The binder covers a face of Bilophila ferredoxin made mostly of strands and loops. Arginines, lysines and histidines are plentiful there, interspersed with small hydrophobic patches and a few acidic residues.

Target sequence: MSIYRLVVDQDRCIACHACEASCKAAHDSAPGISLGTLLVDGPRFEDAAEEATPIIVKHARPEAPAPLAADGEPRVVLHTRYRACVQCPQPRCVEVCPKEALIRRESDGIVFIREEACVGCGACQKACPHHLIWVDPRKRKSVKCDQCKDRLDAGLDTACVTVCPTGALKLVRKERPGR

Starting minibinder, 91 residues long: SLLERRKKFALSEMRKNRDRLLELLKDEFGDDVTFEDVEKIIEEMKSGITIKILEFNGLFIDVYTEIKGKKAVIEIYKLDEFIIIDIYILQ

Structure prediction before any mutation:
Amino acid sequence: MSIYRLVVDQDRCIACHACEASCKAAHDSAPGISLGTLLVDGPRFEDAAEEATPIIVKHARPEAPAPLAADGEPRVVLHTRYRACVQCPQPRCVEVCPKEALIRRESDGIVFIREEACVGCGACQKACPHHLIWVDPRKRKSVKCDQCKDRLDAGLDTACVTVCPTGALKLVRKERPGR
Amino acid sequence: SLLERRKKFALSEMRKNRDRLLELLKDEFGDDVTFEDVEKIIEEMKSGITIKILEFNGLFIDVYTEIKGKKAVIEIYKLDEFIIIDIYILQ
Repeated sequence: MSIYRLVVDQDRCIACHACEASCKAAHDSAPGISLGTLLVDGPRFEDAAEEATPIIVKHARPEAPAPLAADGEPRVVLHTRYRACVQCPQPRCVEVCPKEALIRRESDGIVFIREEACVGCGACQKACPHHLIWVDPRKRKSVKCDQCKDRLDAGLDTACVTVCPTGALKLVRKERPGR
Repeated sequence: SLLERRKKFALSEMRKNRDRLLELLKDEFGDDVTFEDVEKIIEEMKSGITIKILEFNGLFIDVYTEIKGKKAVIEIYKLDEFIIIDIYILQ
């Protein structure tokens, strides 16, 4: 994985979807293409969450018992996850590209598309096991989340993090690319 | 339940990979971290107080917890026959 990981602080997220809207604007995404998506589960009673939510995040505070109110009433929970390209350590999208348009950057492990080399063949879309690559019909190029590498190189945060009104979405940095 | 199976899997992988966890904790918190700190995290996960989040999105499990007073995510994922474990500190 890259040295960066997008994570949601569950205590702060209000499920406003600003993060995915900002991502669409920053990447000039075509209608129907979302490079990052906020997955939302709830609001619901906490006791139902385990059975209905294979992809949802549930947080307990160390100082408080989870999940029932003092009188036995279930607590209402809201769980979210920001779904975007995980920047695979051995990216199949790089491997299958016939034009070598996909690059895994060695310094940080970010996987991005060189737009000028891309011919929009869709091989990378088909190869992505996470389904996080699209062919943009207007550009006739493949598009994916690149962790906003140009913003990061300029010392800025990603577009999705920058817009988050509560600071819930965070870009966590490590010193070396994930293995 | 699904949560219990995911918790059991995550605990099993953390116990198998205690050396990797120690390395990761030392990277984040310094070299005075010991296997006792690793076991404390595993015991806290068993109690159910700090574990909330398990997801299989492309074979990923994210465990939200607290380590030395900081919010953290332990990520466990399977790539082919390998299990990869990482730790991310939220603050």

Every structure and binding effect described here is predicted by computation rather than measured. Each round applies one or more mutations to the template, meaning the best design so far, and mutations always refer to the binder.

## Round 1

Q: The starting design has no reliable placement on the target, so the partners of its Y88, in strand 4, are unknown. What's Y88Q likely to do to binding?

A: Likely diminish it. The variant cannot be placed either, so no contact explains the cost of trading the ring for an amide.

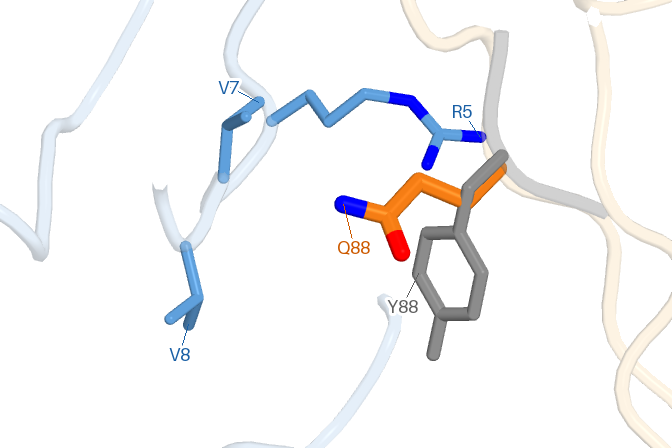
Y88Q near target R5, V7 and V8, with the old binder overlaid on the new pose, the old side chain gray, the new one orange and target residues blue. These views use one predicted model apiece and draw its polar contacts as dashes; the description keeps to bonds found in a majority of the models.

## Round 2

Q: Binder K52, in strand 1, also has no assignable partners. Imagine a binder differing from the template only by K52S. How would its affinity compare?

A: Far higher predicted affinity, and it becomes the template. The binder now settles into a definite position, with S52 resting against target H79 and hydrogen bonding to it. A small, neutral side chain probably suits this basic region better than a long, positive one.

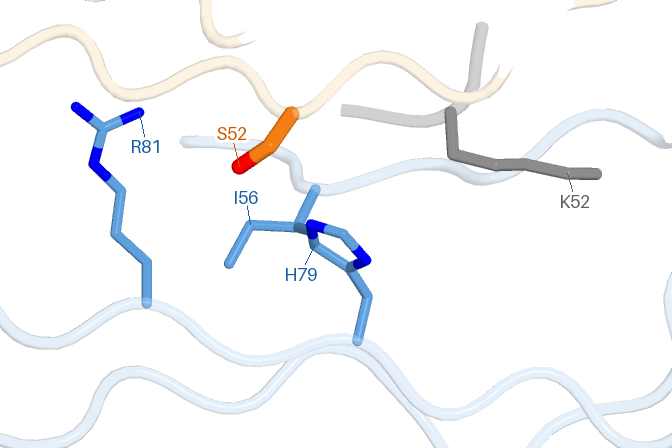
K52S near target I56, H79 and R81, with the old binder overlaid on the new pose.

## Round 3

Q: Binder E44, in helix 2, has no lasting target contact, while L54, in strand 1, lies against target R81 and R83. Which direction does binding move with E44R/L54F?

A: Downward, in the prediction. R44 stays unengaged, and F54 keeps target R81 but exchanges R83 for L39 and V57. The bulkier ring may fit less well, or the added positive charge may be unwelcome.

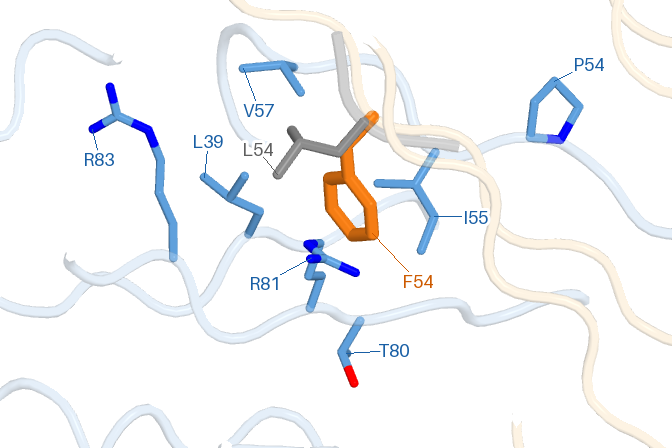
L54F among target L39, V57, R81 and R83.

## Round 4

Q: Binder L54 touches target R81 and R83. Binder K71, in strand 3, forms salt bridges with target D9 and D11, close to the like-charged R12. Would L54V/K71N make a stronger or a weaker candidate?

A: Much weaker, the prediction suggests, with no dependable binding position. Asparagine cannot form salt bridges and valine has less reach than leucine, so either could be responsible.

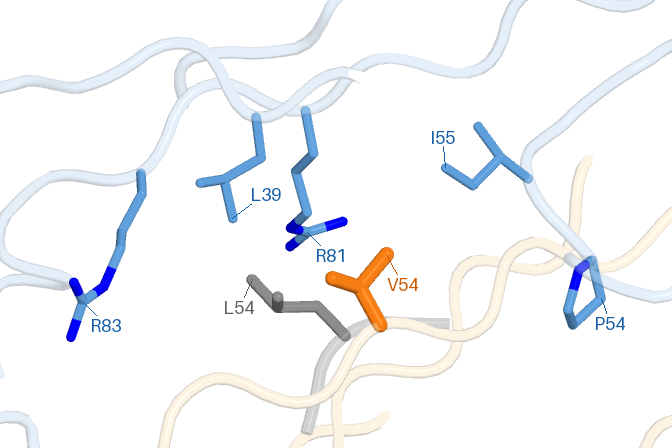
L54V near target L39, R81 and R83.

## Round 5

Q: Binder E75, in strand 3, pairs with target R5 and R81, and binder loop residue L90 rests on target V7, D9 and K170. Does E75R/L90A reduce binding?

A: Yes, predicted binding drops sharply, and the complex becomes uncertain. Arginine probably turns attraction into repulsion, while alanine offers less packing surface. Their effects cannot be separated.

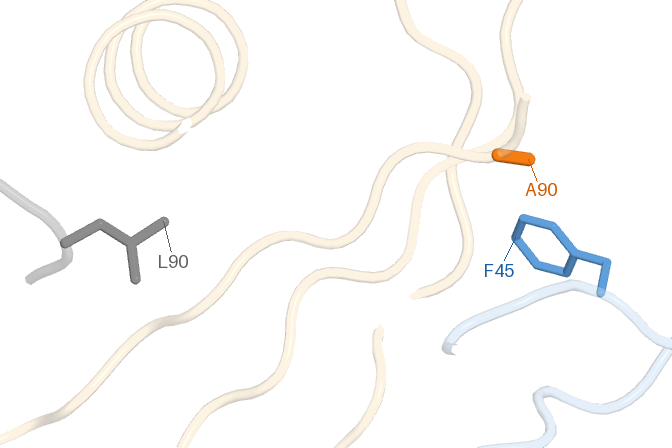
L90A and target F45, with the old binder overlaid on the new pose.

## Round 6

Q: In binder strand 1, I53 grazes target I55 and I56, and L54 meets target R81 and R83. What's I53M/L54K likely to do to binding?

A: Likely diminish it greatly. Neither new residue holds a contact, the binder shifts, and its F60 leaves target H130. Repulsion between lysine and the arginines is plausible, though methionine may contribute.

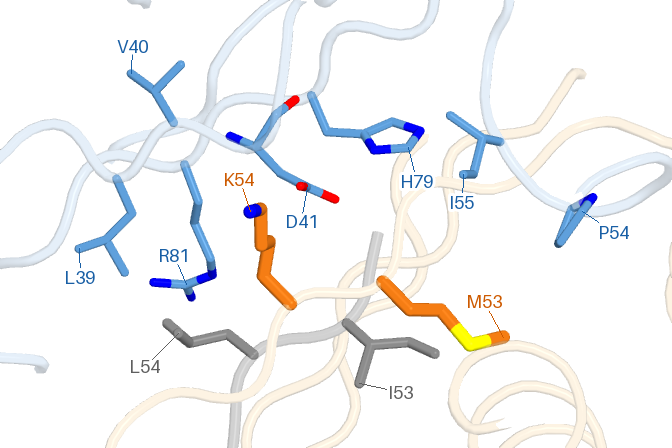
I53M/L54K near target L39, I55, H79 and R81.

## Round 7

Q: Binder L79, in strand 3, sits on target P129, and binder Y88 spans target R5, V7, V172 and K174. Picture the template with L79Y/Y88N. How would its affinity compare?

A: Far lower, by computation, and no trustworthy complex emerges. Asparagine probably cannot cover the patch that the ring does, consistent with round 1, but L79Y may also hurt.

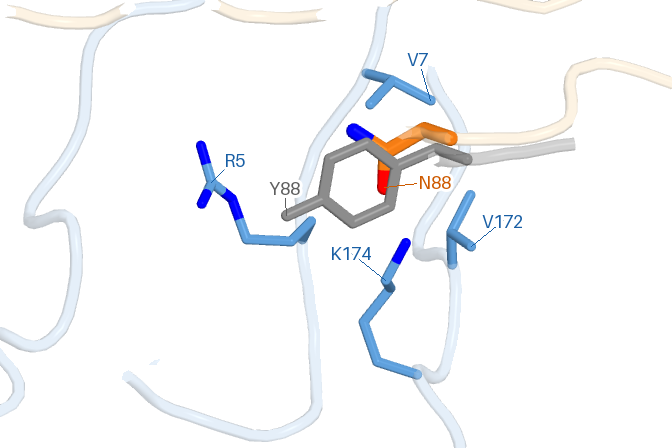
Y88N among target R5, V7, V172 and K174.

## Round 8

Q: Binder F60, in strand 2, nestles against target R81, V86 and H130. Which way does binding move with F60E?

A: Steeply downward, as modelled, leaving the binder's position unresolved. Despite the nearby arginine, this site appears to need a large nonpolar surface more than a negative charge.

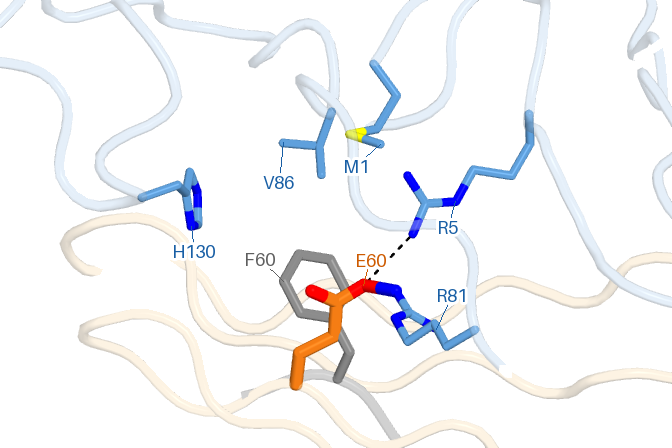
F60E near target R81, V86 and H130.

## Round 9

Q: Binder I84, in strand 4, leans on target R179. Would the I84K variant be a stronger or a weaker candidate?

A: Stronger, it seems from the prediction, and it becomes the template. K84 lies against target G178 instead. Lysine may suit a partly exposed site, but this small contact change does not explain the gain.

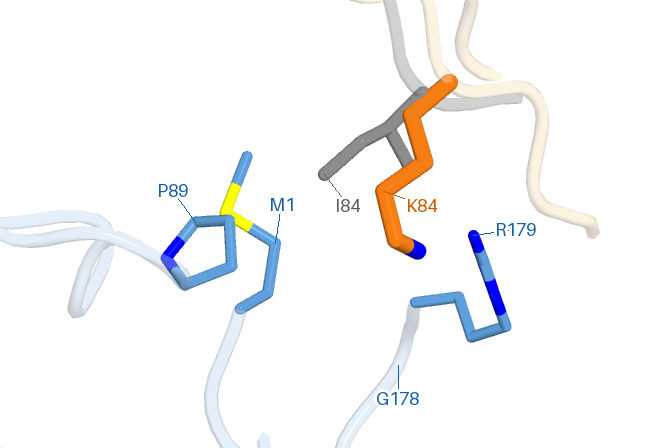
I84K near target P89, G178 and R179.

## Round 10

Q: In binder strand 1, T50 skims target K58, H59 and H79, and E55 just reaches target P54. Does T50L/E55D reduce binding?

A: No, predicted binding increases, and both mutations join the template. L50 only brushes target V57, but D55 lies against target R83, forms a salt bridge with it and makes a backbone hydrogen bond to H130. Binder D27 also gains a salt bridge to target R179, and binder N57 a backbone-to-backbone hydrogen bond with target P129. The shorter acid may fit better, although neither mutation is tested alone.

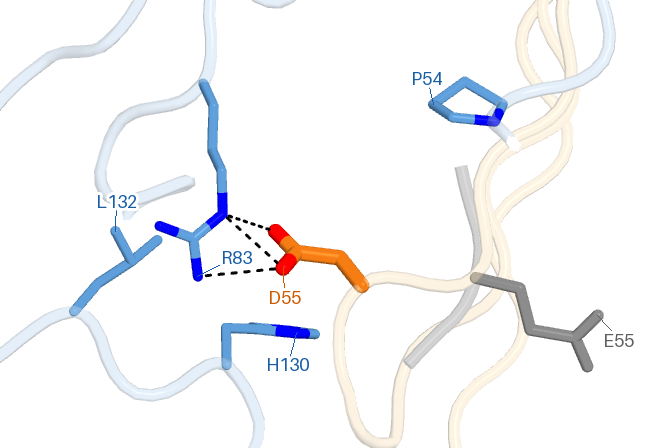
E55D near target P54, R83 and H130.

## Round 11

Q: In the current template, F60 still meets target R81, V86 and H130. What's F60E likely to do here?

A: Likely diminish binding severely. E60 touches target R81 and forms a salt bridge with it, but the binder shifts. Its D55 no longer rests on target R83, and the backbone hydrogen bonds to target H130 and P129 disappear. One charge pair apparently cannot replace the ring.

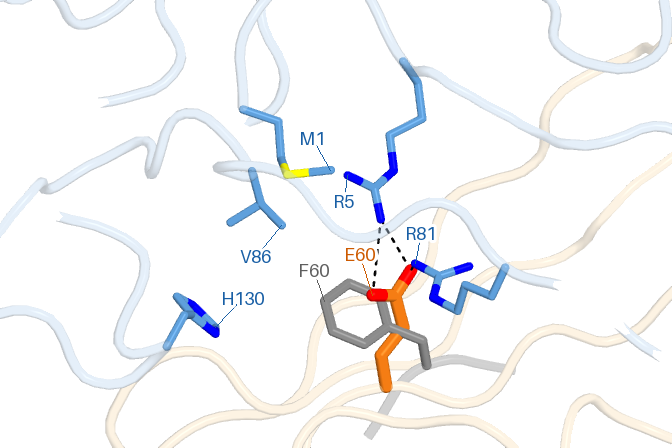
F60E beside target R5, R81, V86 and H130.

## Round 12

Q: Binder F60 contacts target R81, V86 and H130, and binder L90 contacts target V7, D9 and K170. Suppose only F60L/L90R changes. How would affinity compare?

A: It is expected to be much lower, and the binder cannot be placed with confidence. Leucine may underfill the ring's site, and arginine may be repelled by target K170.

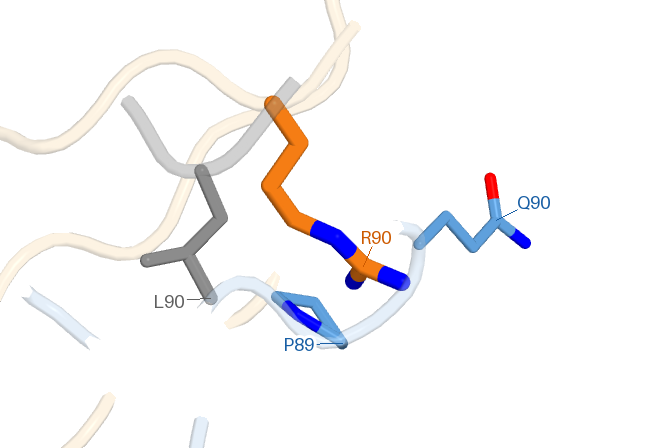
L90R near target P89 and Q90, with the old binder overlaid on the new pose.

## Round 13

Q: Binder D55 engages target R83 and H130, while binder T65, in strand 2, has no regular partner. Where does binding go with D55E/T65I?

A: Downward, in the model. E55 pairs with target R81 and R83 but lacks the H130 hydrogen bond, and I65 stays unengaged. The binder shifts, its N57 slips off target P129, and its E28 replaces D86 as partner to target K174. As in round 10, the shorter acid seems preferable, though T65I may matter too.

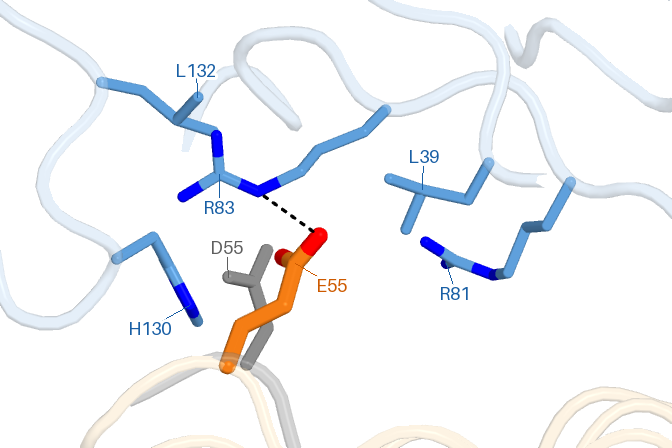
D55E near target R81, R83 and H130.

## Round 14

Q: Binder L2, in helix 1, has no persistent contact, and I49, in strand 1, grazes target H79. Would L2I/I49T make a stronger or a weaker candidate?

A: Neither; predicted binding is about equal, and the template stays. I2 brushes target V57 and T49 sits more firmly on target H79, changes that are perhaps too minor to matter.

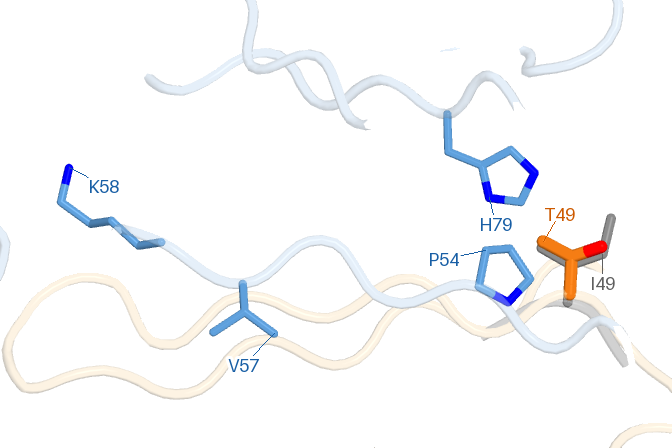
I49T near target V57, K58 and H79.

## Round 15

Q: Binder F60 lies against target R81, V86 and H130. Does F60L alone reduce binding?

A: Yes, the predicted loss is large. L60 only skims target R5 and R81, and the binder shifts, losing the salt bridge from D27 to target R179 and the hydrogen bond from D55 to target H130, although D55 now rests against that histidine. Hydrophobicity alone seems insufficient without the ring's size and flat shape.

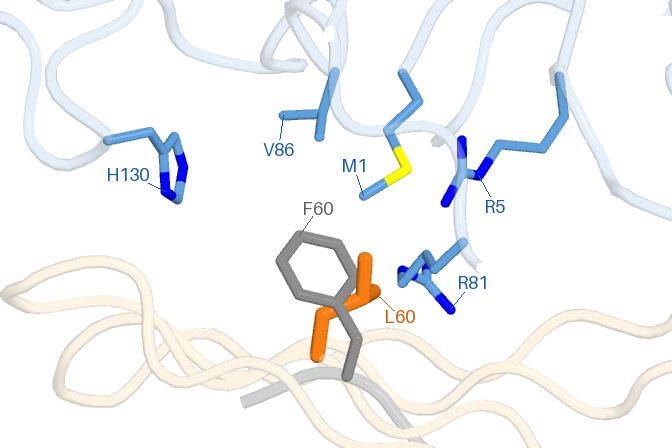
F60L near target R5, R81, V86 and H130.

## Round 16

Q: Binder I49 makes glancing contact with target H79. What's I49A likely to do to binding?

A: Likely diminish it. A49 just reaches target A60. Binder I51 loses target Q10 and H79, and I53 loses target L39, while binder F56 and N57 gain target R83 and H131, respectively. Since threonine is tolerated in round 14, a beta-branched side chain may help hold strand 1 in place.

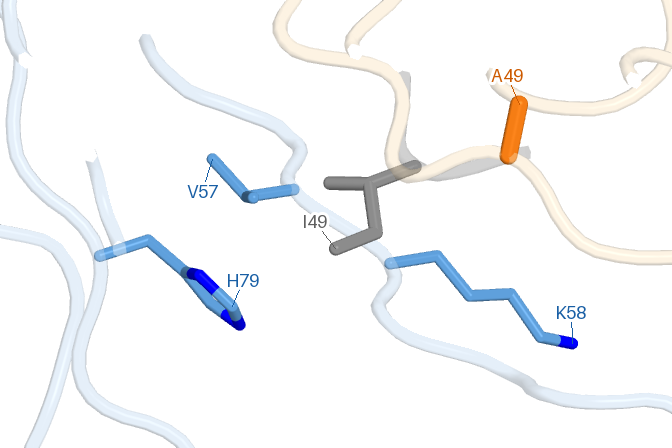
I49A near target V57, K58 and H79.

## The resulting design

The best design comes from round 10 and carries T50L/K52S/E55D/I84K. It is predicted to bind far better than the start, with a confidently modelled interface.

Final sequence: SLLERRKKFALSEMRKNRDRLLELLKDEFGDDVTFEDVEKIIEEMKSGILISILDFNGLFIDVYTEIKGKKAVIEIYKLDEFIKIDIYILQ

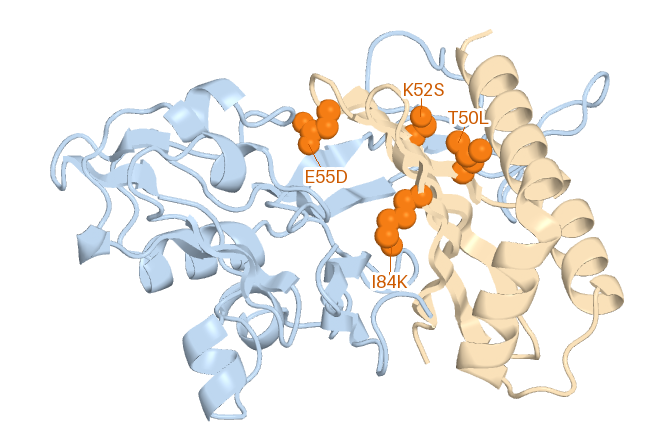
The whole final complex, with the target pale blue, the binder pale orange and side chains that differ from the start as orange spheres.

The predictions favor a binder whose strands present aromatic rings to the target. The clearest case is F60, against target R81, V86 and H130, where neither leucine nor glutamate substitutes. Y88, over target R5, V7, V172 and K174, also appears worth keeping. Binder I51, I53, L79 and L90 add nonpolar packing.

Around these, the favored design matches charges. Binder D55 meets target R83, binder D62 and E75 meet target R81, and binder K71 meets target D9 and D11. Support for aspartate at 55, lysine at 71, glutamate at 75 and leucine at 54 comes only from paired mutations, and D62 is untested. Single mutations favor serine over lysine at binder position 52, lysine over isoleucine at 84, and isoleucine over alanine at 49.

The predictions advise against replacing the rings at 60 and 88, trimming position 49 to alanine, and placing positive side chains opposite the target's central arginines, at 52 and probably at 54 and 75.